# Swaps in a minibinder against NsrR

The target is the HTH-type transcriptional repressor NsrR.

Target sequence: MKLTTQTDYALRTLMFLATRSDRANVANVAQLFGISVHHVAKVVNSLAKYGYVRSIRGVGGGIELARQPREIRLGEVVERFEGSTHLLDCIDTEDICAIQSFCKLKGVLAEAERVQRAYLDSVTLADVAPTSRQLQLL

Starting binder sequence: QSEEYMEDLLFDLAQTIYFAFNEDEELLNQVDQAFEELANGGENAEEAADLLLRILDKAEDLDDEEKKEYKEEAKKFLKLLKKALRKKKKKNH

Every structure here is computed, and every effect on binding is a judgment drawn from a predicted interface, not a measurement.

## Trial 1: F11N + Y70V

In the starting binder, Phe11 on helix 1 sits against target Val26, Val40, Ala41 and Ile63, while Tyr70 on helix 4 leans on target Arg57. The variant underperforms badly in silico, and the start remains the working design. No reliable pose emerges. Small, polar asparagine probably suits the hydrophobic patch poorly, though either lost ring could matter.

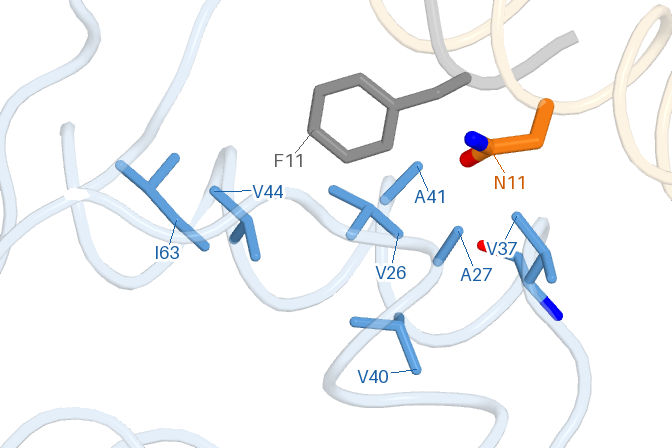
F11N near target Val26, Val40, Ala41 and Ile63, with the old side chain gray, the new one orange and target residues blue. Here and below, any dashes link polar atoms that lie close in one sampled model; the text counts only contacts that most of the models share.

## Trial 2: D12M + F35S

Binder Asp12 lies against target Arg57 and shares a backbone hydrogen bond with it; Phe35, on helix 2, rests on target His38. Predicted binding is much weaker, so both swaps are dropped. The binder's placement becomes uncertain. Losing an acid beside arginine or a ring against histidine could each explain this.

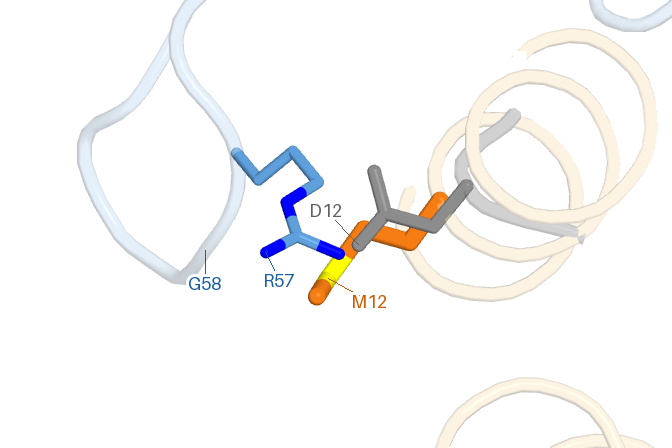
D12M beside target Arg57 and Gly58.

## Trial 3: E4D + F11M

Binder Glu4 only grazes target Ala27, whereas Phe11 fills the hydrophobic patch. This pair ranks worse and is set aside. It yields no trustworthy pose. Methionine is hydrophobic but flexible, and may be a poor substitute for a broad, flat ring.

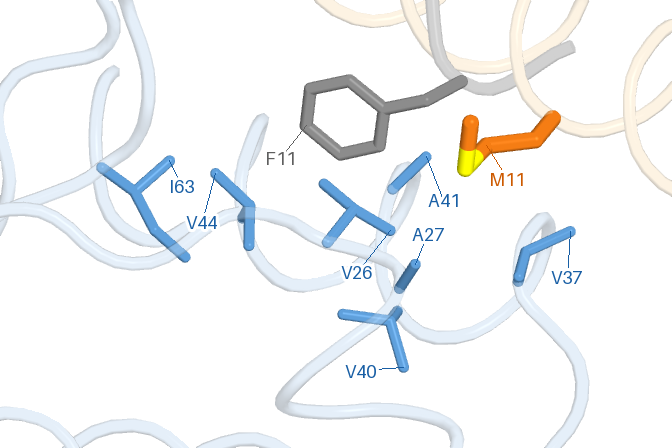
F11M among target Val26, Val40, Ala41 and Ile63.

## Trial 4: Q15K + F35I

Binder Gln15 hydrogen-bonds to target Ser55, and Phe35 covers target His38. The variant is expected to be a far weaker binder and is discarded. Its pose is unresolved. Lysine would bring positive charge near target Arg57, and isoleucine cannot stack on histidine as a ring can; either may contribute.

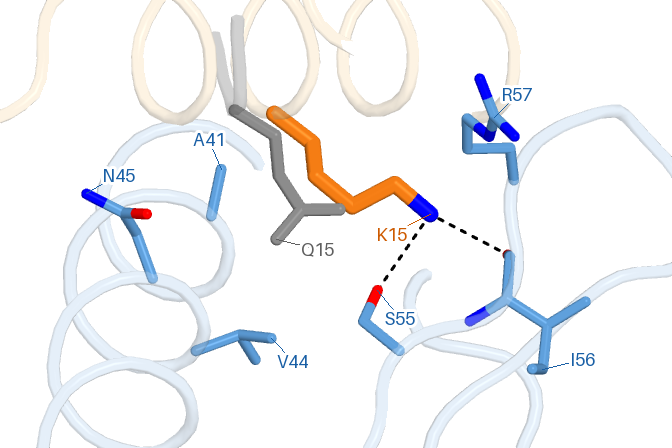
Q15K near target Asn45, Ser55 and Arg57.

## Trial 5: F11D + T16Q

Binder Phe11 occupies the patch around target Val26 and Ile63, and Thr16 hydrogen-bonds to target Arg57. Together the swaps rank far worse, leaving the working design unchanged. No dependable complex is predicted. Burying aspartate among hydrophobic side chains is probably costly, and the effect of Gln16 cannot be separated out.

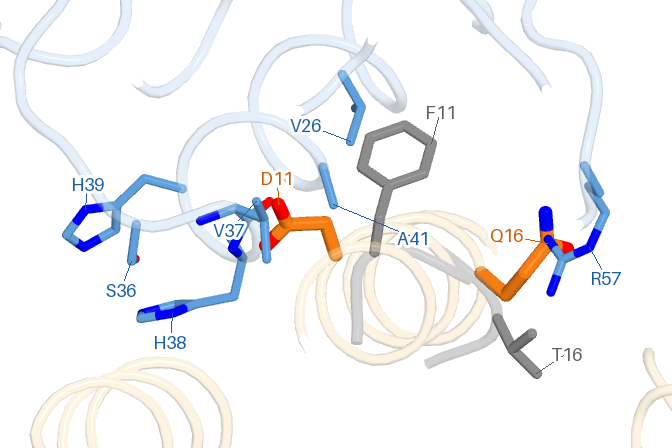
F11D + T16Q laid onto the earlier design's pose, near target Val26, Ala41 and Arg57.

## Trial 6: D32R + Y70K

Binder Asp32 forms a salt bridge with target Lys42, and Tyr70 lies along target Arg57. Predicted binding falls sharply, and neither swap stays. The pose is again uncertain. Both swaps put positive charge where the target is already positive, so repulsion is a plausible cause.

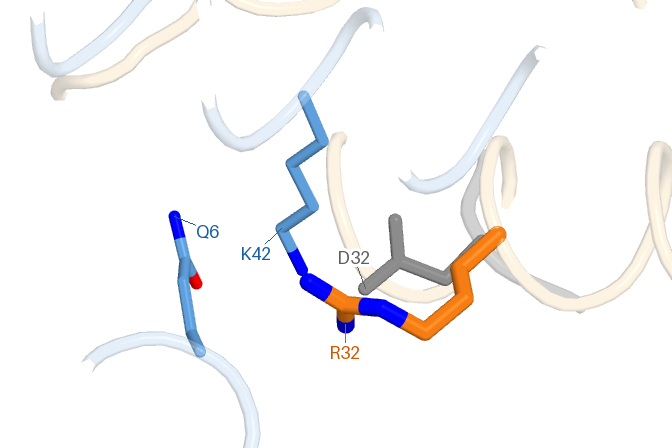
D32R laid onto the earlier design's pose, near target Gln6 and Lys42.

## Trial 7: E7A + F19E

On binder helix 1, Glu7 presses against target Val37 and Phe19 only brushes target Asn45. The variant outperforms the start by a wide margin in silico and becomes the working design. Ala7 now meets target Ala27, and Glu19 forms a salt bridge with target Arg57. Removing a charge from nonpolar surroundings and offering arginine an acid could both help, but their shares are unknown.

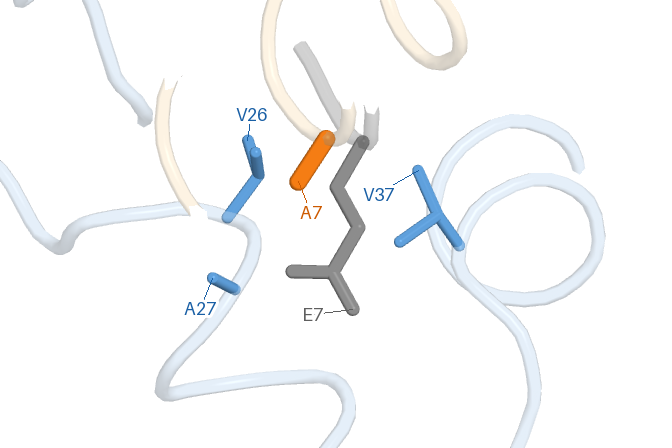
E7A beside target Val26, Ala27 and Val37.

## Trial 8: Q15L + A39E

Binder Gln15 hydrogen-bonds to target Ser55, while Ala39 on helix 2 has no lasting target contact. Predicted binding is stronger, and both swaps join E7A + F19E in the working design.

Leu15 settles against target Asn45 and Arg57. Glu39 hydrogen-bonds to target His38 and to the backbone of Val37 and His38, while binder Glu36 gives up its hydrogen bond to that histidine. Backbone NH groups at the start of a helix are good partners for a carboxylate, which may explain some of the gain, as may leucine's nonpolar packing.

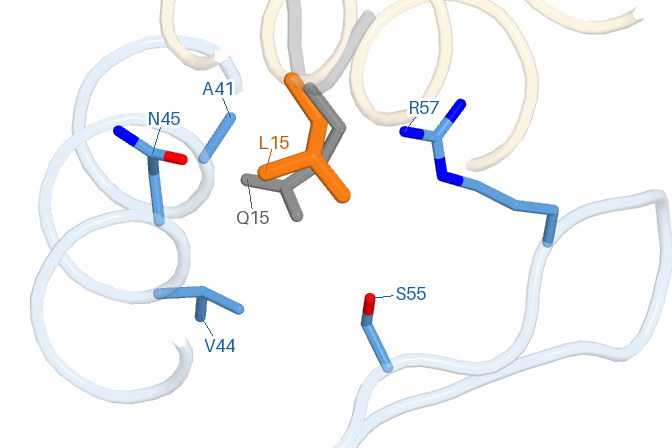
Q15L near target Asn45, Ser55 and Arg57.

## Trial 9: F77R + K87A

Neither Phe77 nor Lys87, both on binder helix 4, holds steady contact with the target. The pair underperforms in silico and is dropped. Ala87 stays out of contact, but Arg77 comes close to target Arg57. Binder Tyr70 loses its hold on that arginine, and Asn22 its hydrogen bond to target Asn45. Repulsion between the arginines is a likely contributor.

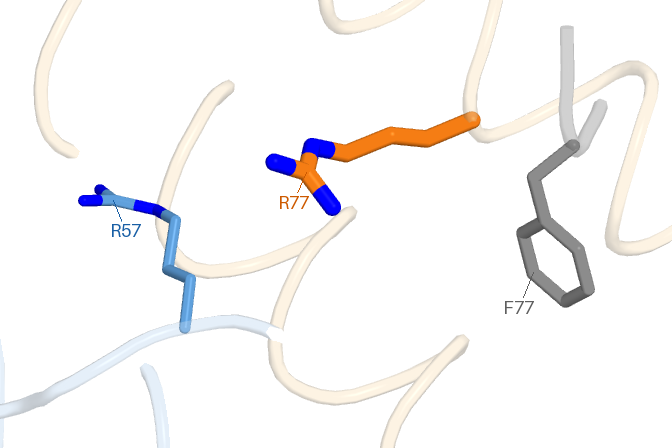
F77R near target Arg57.

## Trial 10: E36D + D57E

Binder Glu36 rests against target His38; binder Asp57, on helix 3, has no regular target partner. The ranking hardly moves, so the working design stands. Asp36 hydrogen-bonds to the histidine and Glu57 remains off the interface. Both swaps preserve charge, and either acid seems to serve at position 36.

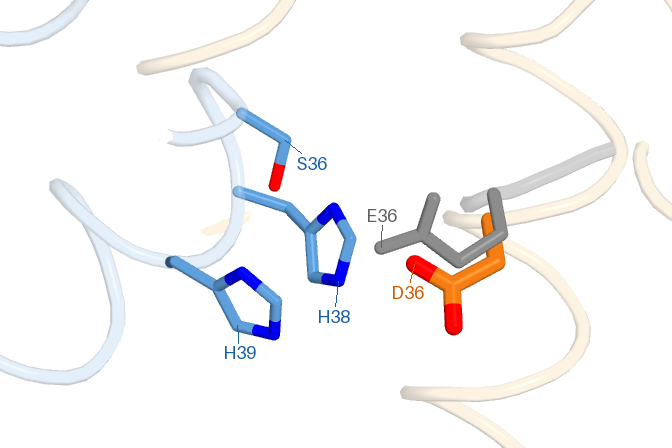
E36D beside target Ser36, His38 and His39.

## Trial 11: D8L + Y18R

Binder Asp8 touches target Val59 and hydrogen-bonds to the backbone of Gly60. Binder Tyr18 spreads across target His38, Ala41, Lys42 and Asn45. A weaker binder is expected, and the swaps are not kept.

Leu8 shifts to target Gly58. Arg18 still reaches target Lys42 and Asn45, but leaves His38 and Ala41 and sets its charge beside the lysine's. Binder Tyr5 and Asn22 also lose contacts. Trading a broad ring for a repelling charge is the likelier cause, though it is not isolated.

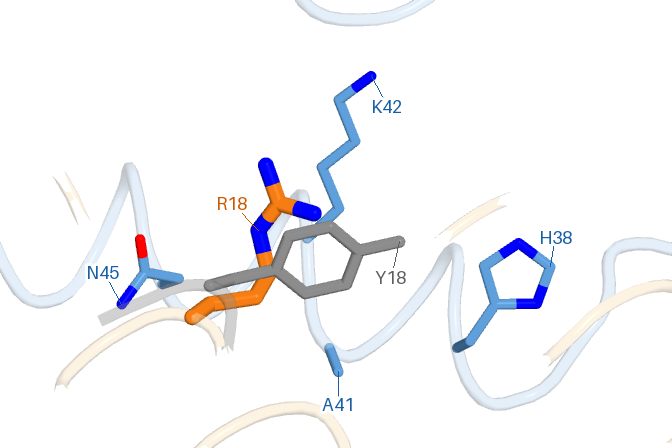
Y18R against target His38, Ala41, Lys42 and Asn45.

## Trial 12: D8N + L13T

Binder Asp8 engages the target loop at Val59 and Gly60, while Leu13 has no stable target contact. Predicted binding is about the same, and the working design is retained. Asn8 leaves the loop and just skims target Val26; Thr13 gains no partner. Binder Asp12 and Glu39 pick up contacts, so Asp8's grip may be dispensable or compensated.

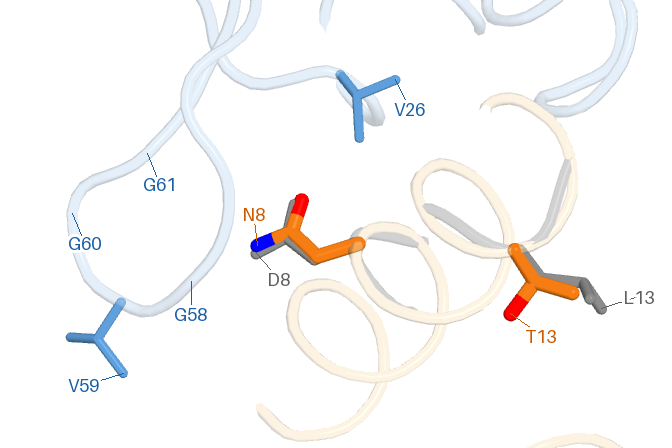
D8N + L13T, with target Val26 and the Gly58 to Gly61 loop.

## Trial 13: N22E + D32E

Binder Asn22, in a loop, hydrogen-bonds to target Asn45, and Asp32 pairs with target Lys42. The variant ranks level with the working design and is not adopted. Glu22 keeps the hydrogen bond and adds a salt bridge to target Lys49. Glu32 keeps its bridge and also lies against target His38. The added contacts bring no evident gain, perhaps because water competes for exposed charges.

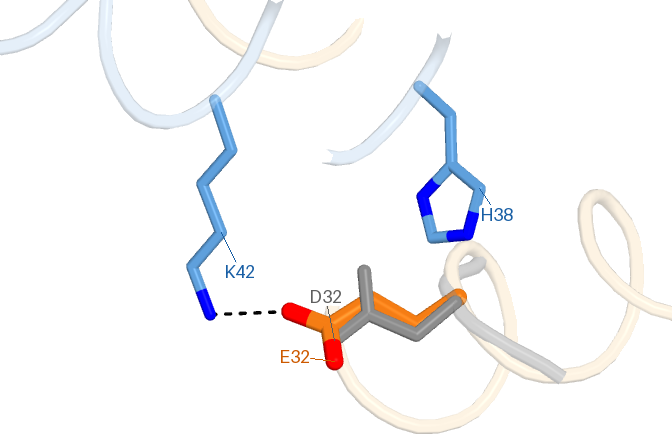
D32E beside target His38 and Lys42.

## Trial 14: E4R + F35M

Binder Glu4 lightly touches target Asn25, Ala27 and Asn28, and Phe35 sits on target His38. In silico this pair underperforms, so it is left behind. Arg4 rests on target Asn25 and Met35 still meets the histidine, but binder Tyr5 and Asp8 let go of the target loop at Val59 and Gly60. Either that loosening or the missing ring at 35 could be responsible.

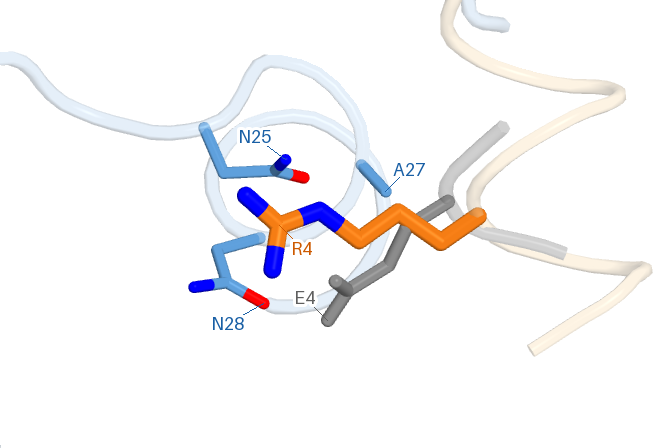
E4R near target Asn25, Ala27 and Asn28.

## Trial 15: T16D + Y70K

Binder Thr16 and Tyr70 both meet target Arg57, through a hydrogen bond and packing respectively. Predicted binding weakens, and the working design stays. Asp16 forms a salt bridge with the arginine, but Lys70 brings a like charge close, and binder Asn22 loses its bond to target Asn45. Replacing the ring with a positive charge probably outweighs any benefit from the bridge.

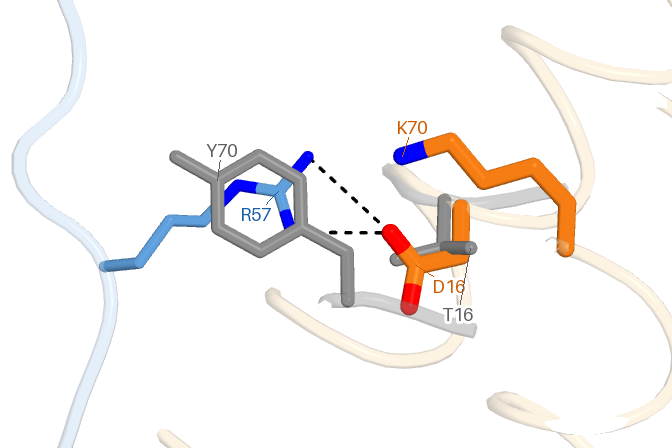
T16D + Y70K around target Arg57.

## Trial 16: N22E + L28E

Binder Asn22 bonds to target Asn45, whereas Leu28 on helix 2 makes no consistent target contact. The variant performs comparably in silico and is not carried forward. Glu28 forms a salt bridge with target Lys42, but this time Glu22 finds no steady partner. Binder Tyr18 slips off target Ala41, and Glu39 loses its backbone bond to target Val37. Gains and losses may cancel.

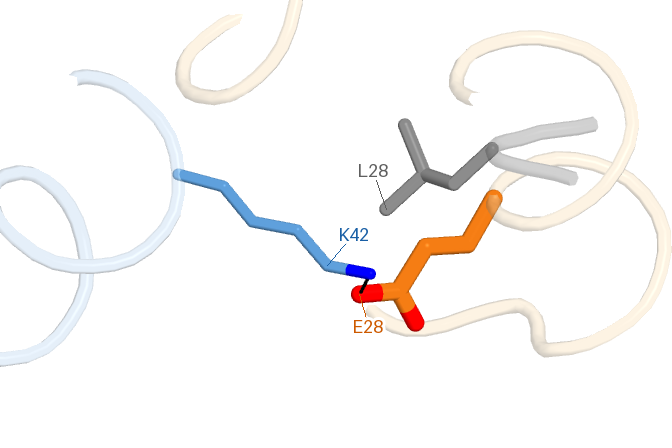
L28E beside target Lys42.

## Trial 17: E4V + E19D

Binder Glu4 sits at the fringe near target Asn25, and Glu19 bridges to target Arg57. Expected binding is essentially unchanged, as is the working design. Val4 drops out of contact, and the shorter Asp19 loses the bridge, only grazing target Asn45. Binder Asp12, Leu15 and Glu39 gain contacts while Asn22 loses its bond. The Glu19 bridge therefore looks replaceable, and may not be what drove the gain in trial 7.

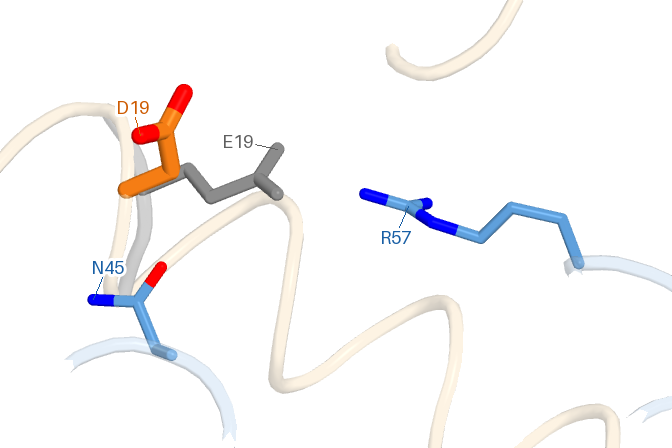
E19D near target Asn45 and Arg57.

## Trial 18: E39S + Y70I

Binder Glu39 bonds to target His38 and the backbone of Val37 and His38, while Tyr70 flanks target Arg57. This variant ranks far worse and is dropped. Ser39 keeps a hydrogen bond to the histidine but loses the backbone bonds, and Ile70 no longer holds the arginine. Binder Asp8 also releases the target loop. Both new side chains seem too short for the old contacts, so the loss cannot be assigned to one.

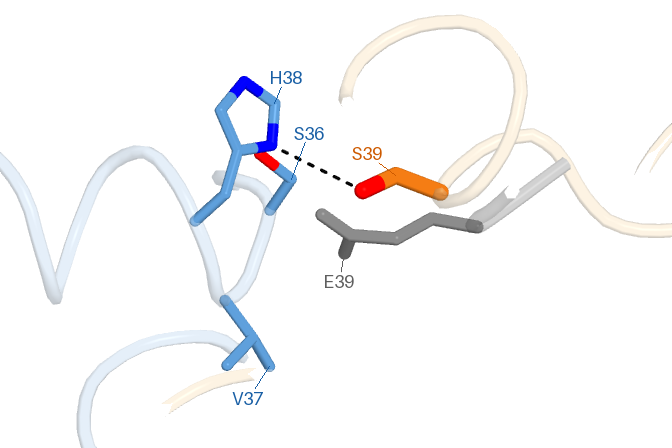
E39S beside target Ser36, Val37 and His38.

## Trial 19: D8I + F11Y

Binder Asp8 holds target Val59 and Gly60, and Phe11 nestles among target Val26, Val40, Ala41, Val44, Ser55 and Ile63. Predicted binding is on a par with the working design, which is kept. Ile8 lies against target Gly58 and Val59. Tyr11 preserves most of the hydrophobic contacts and hydrogen-bonds to target Ser55. The patch appears to accept either aromatic ring when the added hydroxyl has a partner.

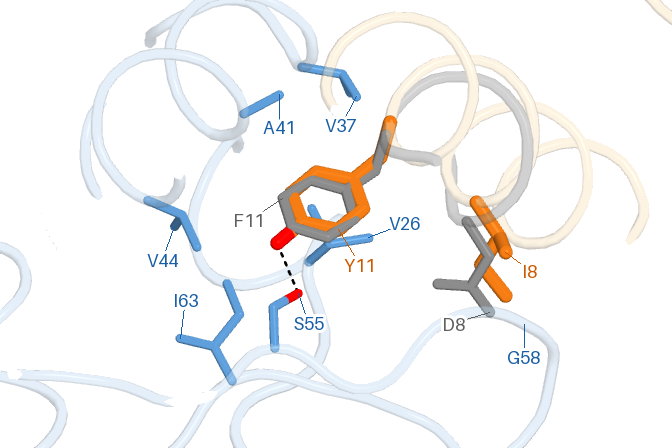
F11Y + D8I near target Val26, Ser55, Gly58 and Ile63.

## The final design

The best design comes from trial 8 and carries E7A + Q15L + F19E + A39E. It ranks far better than the start, and its interface is predicted with confidence.

Final binder sequence: QSEEYMADLLFDLALTIYEAFNEDEELLNQVDQAFEELENGGENAEEAADLLLRILDKAEDLDDEEKKEYKEEAKKFLKLLKKALRKKKKKNH

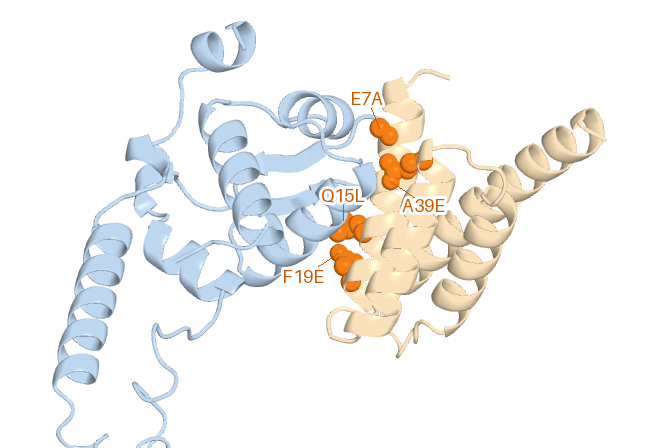
The final complex, with the target pale blue, the binder pale orange and side chains that differ from the start as orange spheres.

## What the predictions favor against NsrR

Because every trial pairs two swaps, these preferences are inferences. The predictions favor an aromatic ring at binder position 11, in the hydrophobic patch of target Val26, Val40, Ala41, Val44 and Ile63. Variants with asparagine, aspartate or methionine there rank worse. They also favor keeping binder Tyr18 across target His38 to Asn45, Phe35 on target His38, and Tyr70 against target Arg57.

Around these rings, the preferred binder has a small alanine at 7, a nonpolar leucine at 15, and a glutamate at 39 long enough to reach the backbone of target Val37 and His38. Target Arg57 is well matched by binder Asp12, Thr16 and Glu19, although aspartate is tolerated at 19. Either acid serves at 32, facing target Lys42, and at 36, beside target His38. Binder position 8 looks permissive, and extra salt bridges from 22 or 28 bring no predicted gain.

The main things to avoid are removing the interface rings and placing positive charge near target Lys42 or Arg57. Every variant with lysine or arginine at binder position 15, 18, 32, 70 or 77 is predicted to bind more weakly.